Interviewer: What is the target, and where is the site?

Designer: It is a VapC family toxin from a type II toxin-antitoxin system of Phascolarctobacterium. The site spans helices and loops in roughly the first half of the chain, with a mix of hydrophobic, polar and charged side chains.

Interviewer: The target sequence is: MKLLLDTHILLWAITNDQELTETTKELILCADNDIYFSIISVWEVQLKHLAHPKALPIDGEQFASYCKDSGFKCLPLNCKPIFLLKKLRRKQESAPHKDPFDRLLICQALDENMLFITHDHLLNDYDVANVVSV

The binder is a nanobody, which starts as: QVQLVESGGGSAQPGGSLRLSCAVSGSRLPIYAMGWFRQAPGKQRELVARIKGIDGTTNYADSVKGRFTISRDNGWNTVYLQSNSLKPEDSAVYYCNVAESHLVRGVTSDYWGQGTQVTVSS

Predicted complex (target, then binder):
Amino acid sequence: MKLLLDTHILLWAITNDQELTETTKELILCADNDIYFSIISVWEVQLKHLAHPKALPIDGEQFASYCKDSGFKCLPLNCKPIFLLKKLRRKQESAPHKDPFDRLLICQALDENMLFITHDHLLNDYDVANVVSV
Amino acid sequence: QVQLVESGGGSAQPGGSLRLSCAVSGSRLPIYAMGWFRQAPGKQRELVARIKGIDGTTNYADSVKGRFTISRDNGWNTVYLQSNSLKPEDSAVYYCNVAESHLVRGVTSDYWGQGTQVTVSS
């Protein structure tokens, strides 16, 4: 299966962080799964590093390098996922979710026929079938 | 090879302060955590303070909370321990530790410095 990981899961995977659930580890280590990281996640890491280098001491270049060393495939960004943002809707009125990185990652996974694996259970509120919270 | 060089140890009076430094070189994997451990004669090595490499989360032994502060530089090159309000029971050899861990590569490695003595007069 083709899996796009959210940025936090990618950060936890490259450091084998204790926040990784056993389910998530099994998904990443399964030989039948192709693991992807998005340019969007590289951008998110770079911005967070530049804003708060003590809180996130790796930059986007190091992050991308560590992901590639893990055998994760880089997913470039084109315009199609950006256009899909206008169709992305929540199932019901719920607390606003405004993280532009998460919304664009969901759309990119939709465009590429991937499951989006996320640590954030609030993302299940989107009216899409490809979000898997772990 | 990952190499760790501690400095800043020495003697202090009760209530005094010392600042320990650890210079880190040769790391090629993501650093999961950096920290300080200590070992007094006849005792097991114990955690003093740890800082996670990704998010800067800190963890302290109960015996040093409020007195010791761990920090690092932005480049993962140096970790510090500011040790205030020192007590005779803080006397020990202090060891710098760096942990590298990588899920897919299956690597978990701890690296240790040679240690620096801290002695607080009784």

How should we read the trials?

Designer: All structures and shifts in binding are predictions, not measurements. Each trial is compared with the reference, meaning the best design so far. Numbering runs sequentially along each chain and follows no antibody scheme.

Interviewer: The first replacement is V107L, in the binder's CDR3. What happens?

Designer: The starting design has no reliable placement on the target, so Val107 has no contacts to describe. Computed binding goes down. The slightly larger leucine leaves the placement just as unresolved.

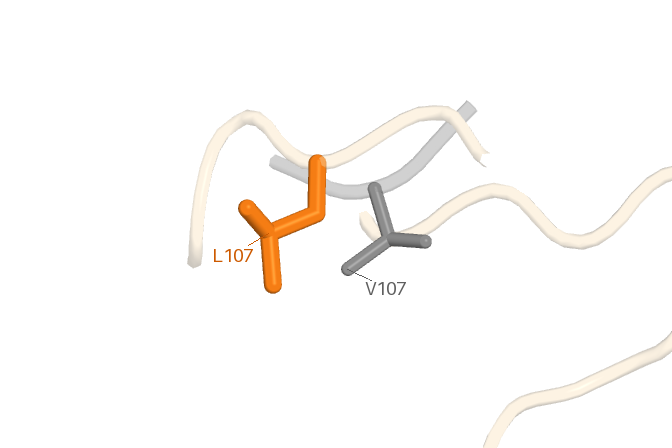
V107L is shown with the old side chain gray and the new one orange; target residues, blue in close-ups, are too distant to appear here. In every panel, a dashed line is a polar contact in that particular model; the text follows the consensus of the predictions, so the two can differ.

Interviewer: What about K52D/L103Y?

Designer: Neither the binder's Lys52, in CDR2, nor its Leu103, in CDR3, has a defined partner. The pair gives a predicted loss. The complex stays uncertain, and the charge reversal cannot be separated from the added aromatic ring.

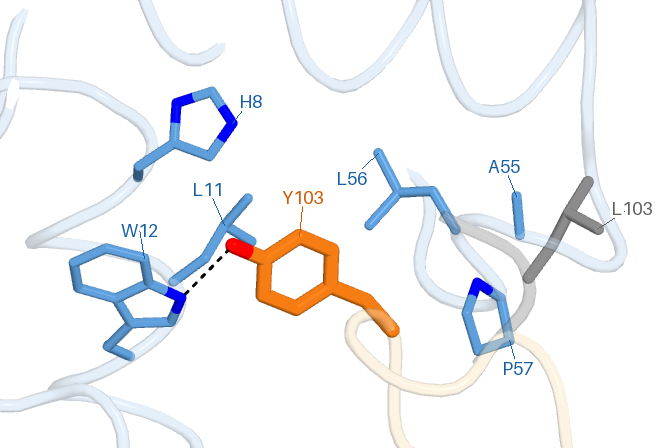
L103Y is shown near target Leu11, Trp12 and Leu56, with the old binder laid onto the new pose.

Interviewer: And L103V, on its own?

Designer: This shortens the binder's Leu103, whose contacts are unknown, while keeping it hydrophobic. The variant is predicted to bind worse. It has no dependable pose from which to read a cause.

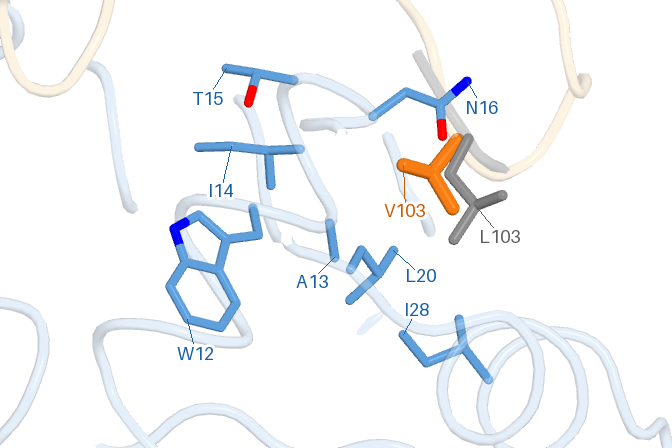
L103V is shown with target residues including Ala13, Asn16 and Ile28.

Interviewer: What does D55W do in CDR2?

Designer: It trades the binder's small, acidic Asp55, with no assigned contacts, for a large aromatic. Computed binding falls. Tryptophan offers plenty of surface to bury, but no clear docking emerges.

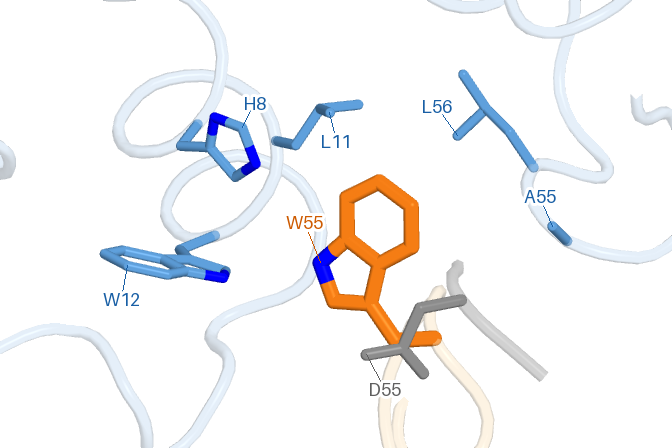
D55W is shown with target His8, Leu11, Trp12, Ala55 and Leu56.

Interviewer: How does I54K fare next door?

Designer: The binder's Ile54, also without known partners, gives way to a flexible, positively charged side chain. The result is a predicted loss, and the arrangement remains too uncertain to explain it.

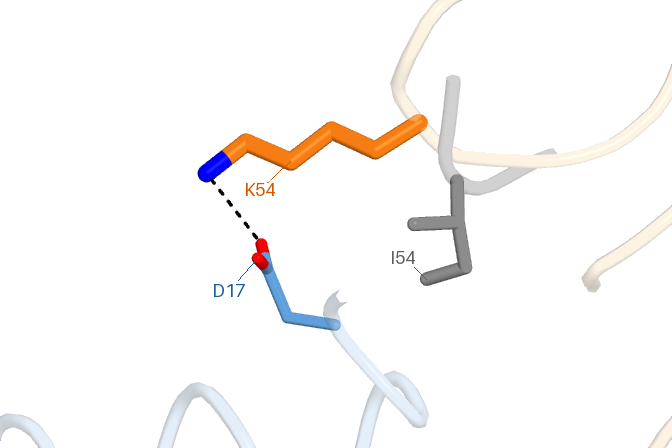
I54K is shown near target Asp17, with the old binder laid onto the new pose.

Interviewer: And D55I?

Designer: Here the binder's still unplaced Asp55 becomes a branched hydrophobic residue. This is predicted to bind worse, with no settled pose. Neither nonpolar replacement at this position helps, and the starting design remains the reference.

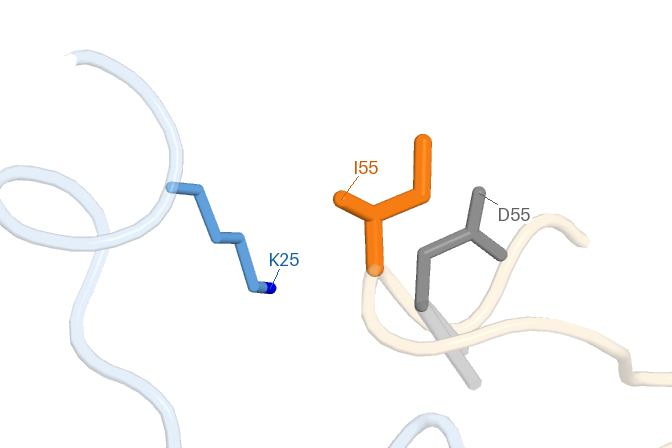
D55I is shown near target Lys25, with the old binder laid onto the new pose.

Interviewer: What comes of A99E, in CDR3?

Designer: The binder's Ala99 has no established contacts. Computed binding goes up, and this variant becomes the reference. The nanobody can now be placed, yet Glu99 makes no consistent contact with the target. It may influence the shape of CDR3, but the contacts do not explain the gain.

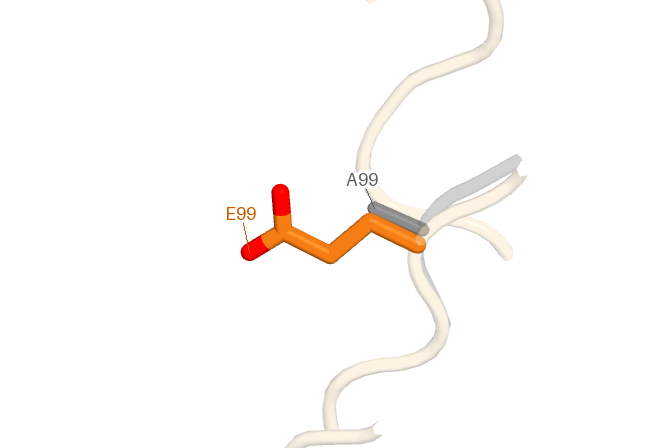
A99E is shown with no target residue near enough to draw.

Interviewer: Moving to CDR1, what about Y32N?

Designer: The binder's Tyr32 rests against target Asp17. Replacing it brings a large predicted gain, and Y32N joins A99E in the reference. Asn32 hydrogen-bonds to the backbone of target Thr15 and Asn16, while binder Ile54 shifts from target Ile58 to Trp12. The short amide probably suits the backbone groups exposed where the target's helix turns into a loop, and may allow a closer fit than the bulky ring.

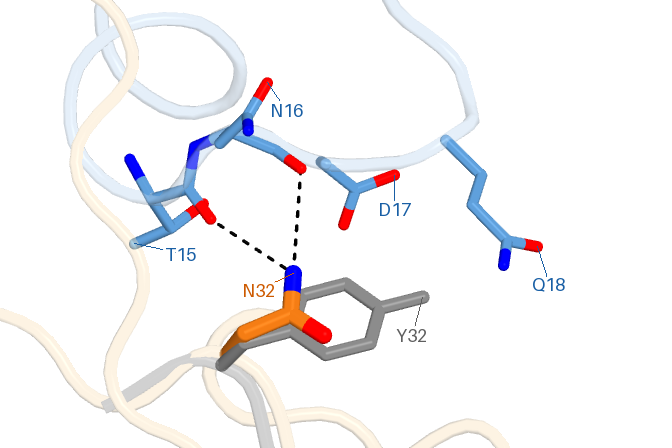
Y32N is shown with target Thr15, Asn16, Asp17 and Gln18.

Interviewer: How does P30A/S101V turn out?

Designer: The binder's Pro30, in CDR1, nestles against target Ile14, Thr15 and Tyr66, and its Ser101, in CDR3, hydrogen-bonds to target Asn16. Computed binding drops sharply, and the pose becomes unreliable. Alanine lacks proline's rigid ring and valine lacks serine's hydroxyl, so either replacement could be responsible.

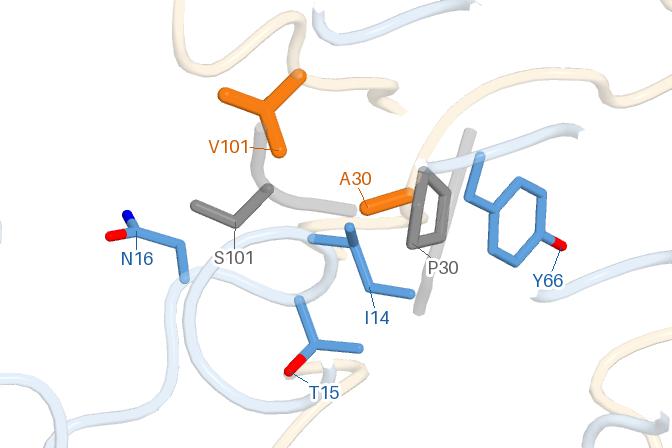
P30A/S101V is shown with target Ile14, Thr15, Asn16 and Tyr66.

Interviewer: And P30L/L103R?

Designer: Along with that same proline, this changes binder Leu103, which lies against target Asn16, Lys25, Ile28 and Leu29. The variant is predicted to bind far worse and has no clear placement. Arginine may be a poor match for a partly hydrophobic patch that also holds a lysine, though this trial cannot separate its effect from that of losing the proline.

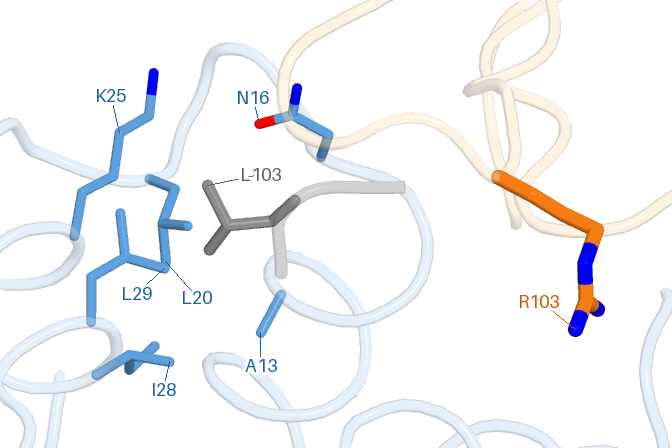
L103R is shown near target Lys25, Ile28 and Leu29, with the variant laid onto the earlier design's pose.

Interviewer: What happens with D55S/R105N?

Designer: Binder Asp55 sits near target Asp17, a like charge, and binder Arg105, in CDR3, only grazes target Asp69. The outcome is a large predicted loss. Neither new residue keeps a steady contact, and binder Ile54 slips from target Trp12 back to Ile58. Any relief from removing the repulsion seems outweighed, perhaps by that shift or by losing the arginine's charge.

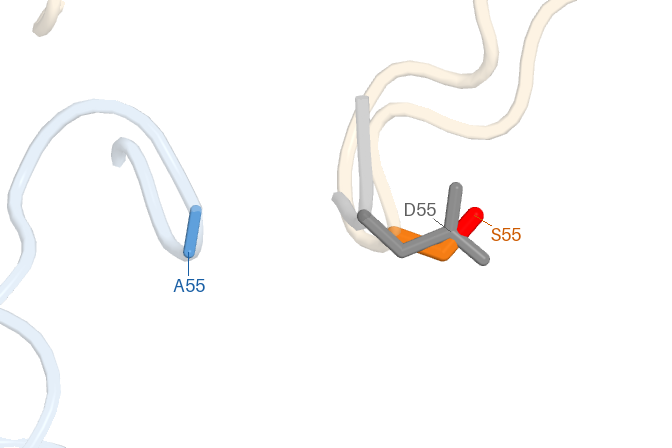
D55S is shown with target Ala55.

Interviewer: What about N32Y/S101N?

Designer: Binder Asn32 bonds to the backbone of target Thr15 and Asn16, and binder Ser101 also bonds to Asn16. Computed binding goes down steeply. The new Asn101 keeps a hydrogen bond to Asn16 and adds packing, but Tyr32 returns to target Asp17 without the backbone bonds, and binder Ile54 leaves target Trp12. Given what Y32N does alone, the reversal is the likelier cause.

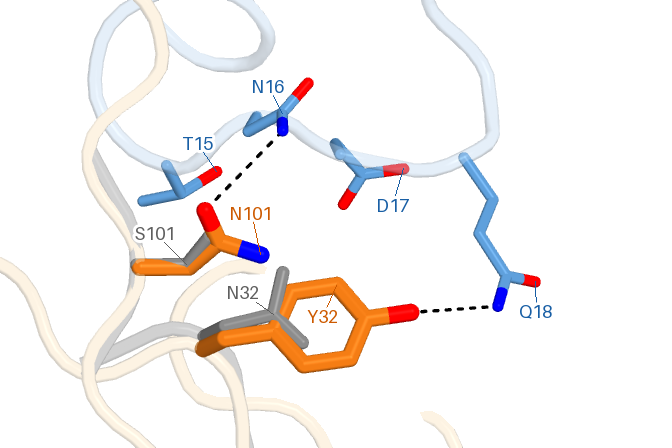
N32Y/S101N is shown with target Thr15, Asn16, Asp17 and Gln18.

Interviewer: How does A33G/S109Y compare?

Designer: Neither the binder's Ala33, in CDR1, nor its Ser109, in CDR3, touches the target consistently. The pair is predicted to bind better, so both enter the reference. Gly33 and Tyr109 make no lasting contact either, and binder Val104 comes away from target Phe72. Glycine might let the backbone adjust beside Asn32, but the contacts give no explanation, and neither replacement can take the credit alone.

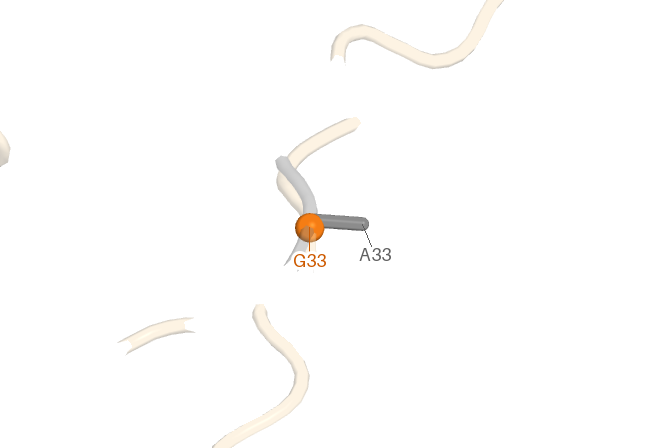
A33G is shown with no target residue within drawing distance.

Interviewer: Back in CDR2, what does G56F do?

Designer: The binder's Gly56 just brushes target Ala55. The replacement causes a large predicted loss. Phe56 leans on target Lys54, while the binder's framework Arg72 loses its hydrogen bond to that residue's backbone. Binder Ile54 again trades target Trp12 for Ile58. Binder Lys52 and Val104 gain packing on target Asp17 and Phe72, respectively, and binder Asp55 moves away from Asp17, but these changes do not compensate. The ring probably forces the interface to rearrange, or the loop may need glycine's flexibility.

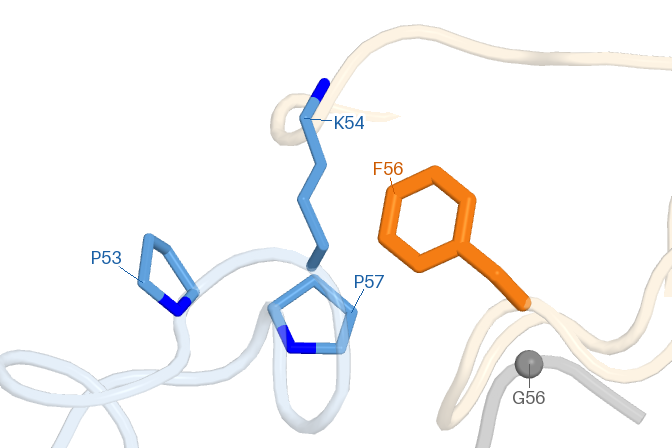
G56F is shown with target Pro53, Lys54 and Pro57.

Interviewer: What does P30A do by itself?

Designer: In the reference, binder Pro30 still meets target Ile14, Thr15 and Tyr66. Computed binding goes down. Ala30 keeps Thr15 and Tyr66 but no longer reaches Ile14, and binder Ile54 loses target Trp12. A methyl group apparently fills this spot less well, and may leave CDR1 looser.

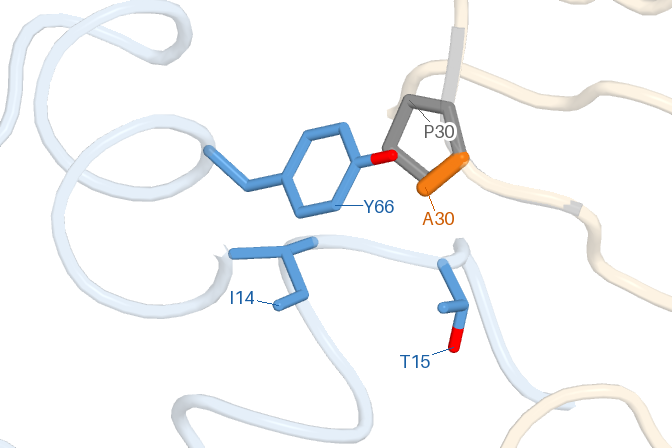
P30A is shown with target Ile14, Thr15 and Tyr66.

Interviewer: And R105N alone?

Designer: Binder Arg105 has only its glancing contact with target Asp69. The variant is predicted to bind far worse. Asn105 finds no regular partner, although binder His102 gains a hydrogen bond to target Ser70 and binder Val104 regains target Phe72. Opposite charges attract without close packing, so arginine may contribute more than its light touch suggests. The contacts alone do not account for a loss this large.

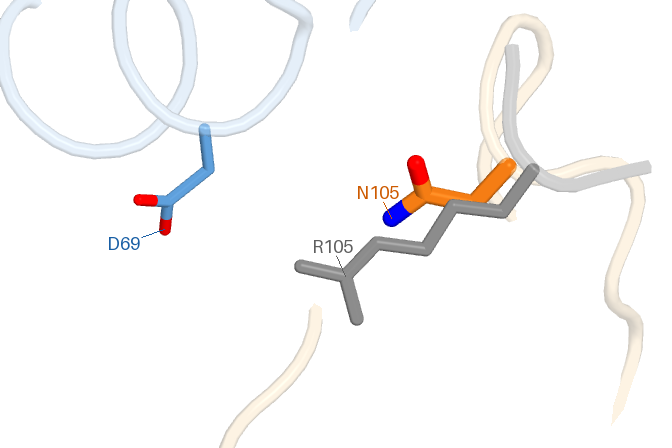
R105N is shown with target Asp69.

Interviewer: What is the result of N32D/S101E?

Designer: The binder's Asn32 and Ser101 supply hydrogen bonds around target Thr15 and Asn16. Making both acidic gives a large predicted loss, with no trustworthy pose. A carboxylate cannot donate hydrogen bonds as an amide or hydroxyl can, and nearby target Asp17 may repel it. The share of each replacement is unknown.

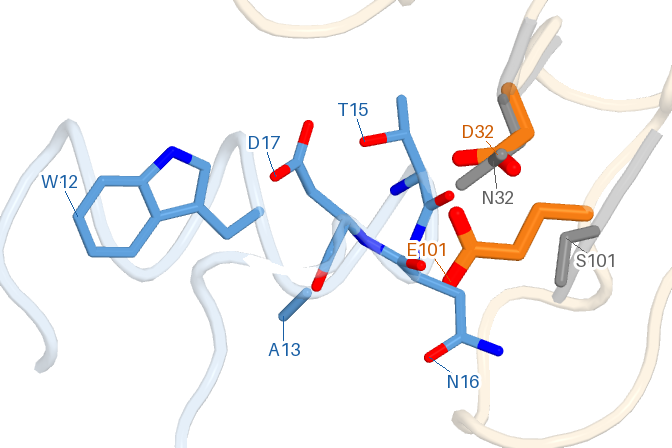
N32D/S101E is shown near target Thr15, Asn16 and Asp17, with the variant laid onto the earlier design's pose.

Interviewer: And P30L on its own?

Designer: This removes the binder's proline ring from target Ile14, Thr15 and Tyr66. Computed binding falls a long way, and the nanobody can no longer be placed reliably. Since the smaller alanine and the larger leucine both fall short, proline's compact shape or backbone restraint probably matters more than hydrophobicity alone.

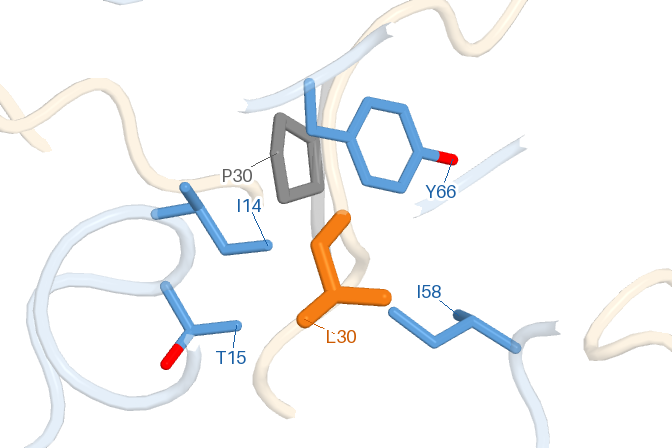
P30L is shown with target Ile14, Thr15, Ile58 and Tyr66.

Interviewer: Which design comes out best overall?

Designer: The one carrying Y32N/A33G/A99E/S109Y. It is predicted to bind far better than the start, with a confidently modelled interface. Its sequence is: QVQLVESGGGSAQPGGSLRLSCAVSGSRLPINGMGWFRQAPGKQRELVARIKGIDGTTNYADSVKGRFTISRDNGWNTVYLQSNSLKPEDSAVYYCNVEESHLVRGVTYDYWGQGTQVTVSS

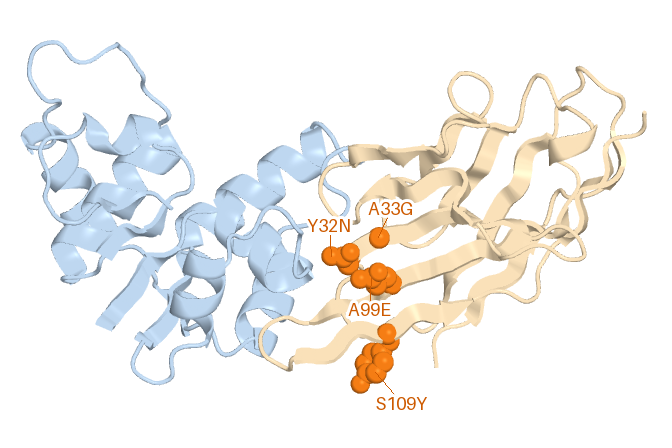
The whole final complex is shown with the target pale blue, the binder pale orange and the side chains that differ from the start as orange spheres.

Interviewer: So what does this target want from a binder?

Designer: The predictions favor small, neutral hydrogen-bonding residues facing target Thr15 and Asn16, namely binder Asn32 and Ser101, with the clearest evidence for Asn32. Around them they favor fitted hydrophobic packing: binder Pro30 on target Ile14, Thr15 and Tyr66, binder Ile54 on the patch around target Leu11 and Trp12, and binder Leu103 on the one around target Ile28 and Leu29.

Further support in the model comes from a salt bridge between binder Lys52 and target Asp17, and from binder His102 and Val104 against target Ser70. The binder's framework takes part too, though no trial changes it: Arg72 bonds to the backbone of target Lys54, Asn74 meets target Pro53, and Trp76 covers target Thr15, Pro57, Ile58 and Tyr66.

Interviewer: And what should a design keep or avoid?

Designer: On the binder, the predictions favor keeping Arg105, Glu99 and the Gly33 and Tyr109 pair, despite their little or no steady contact with the target. They disfavor alanine or leucine at position 30 and aromatic bulk at 32 or 56. On the weaker evidence of paired replacements, they also argue against acids at 32 and 101 and arginine at 103. Several predicted losses pull binder Ile54 off target Trp12, so that contact looks worth preserving.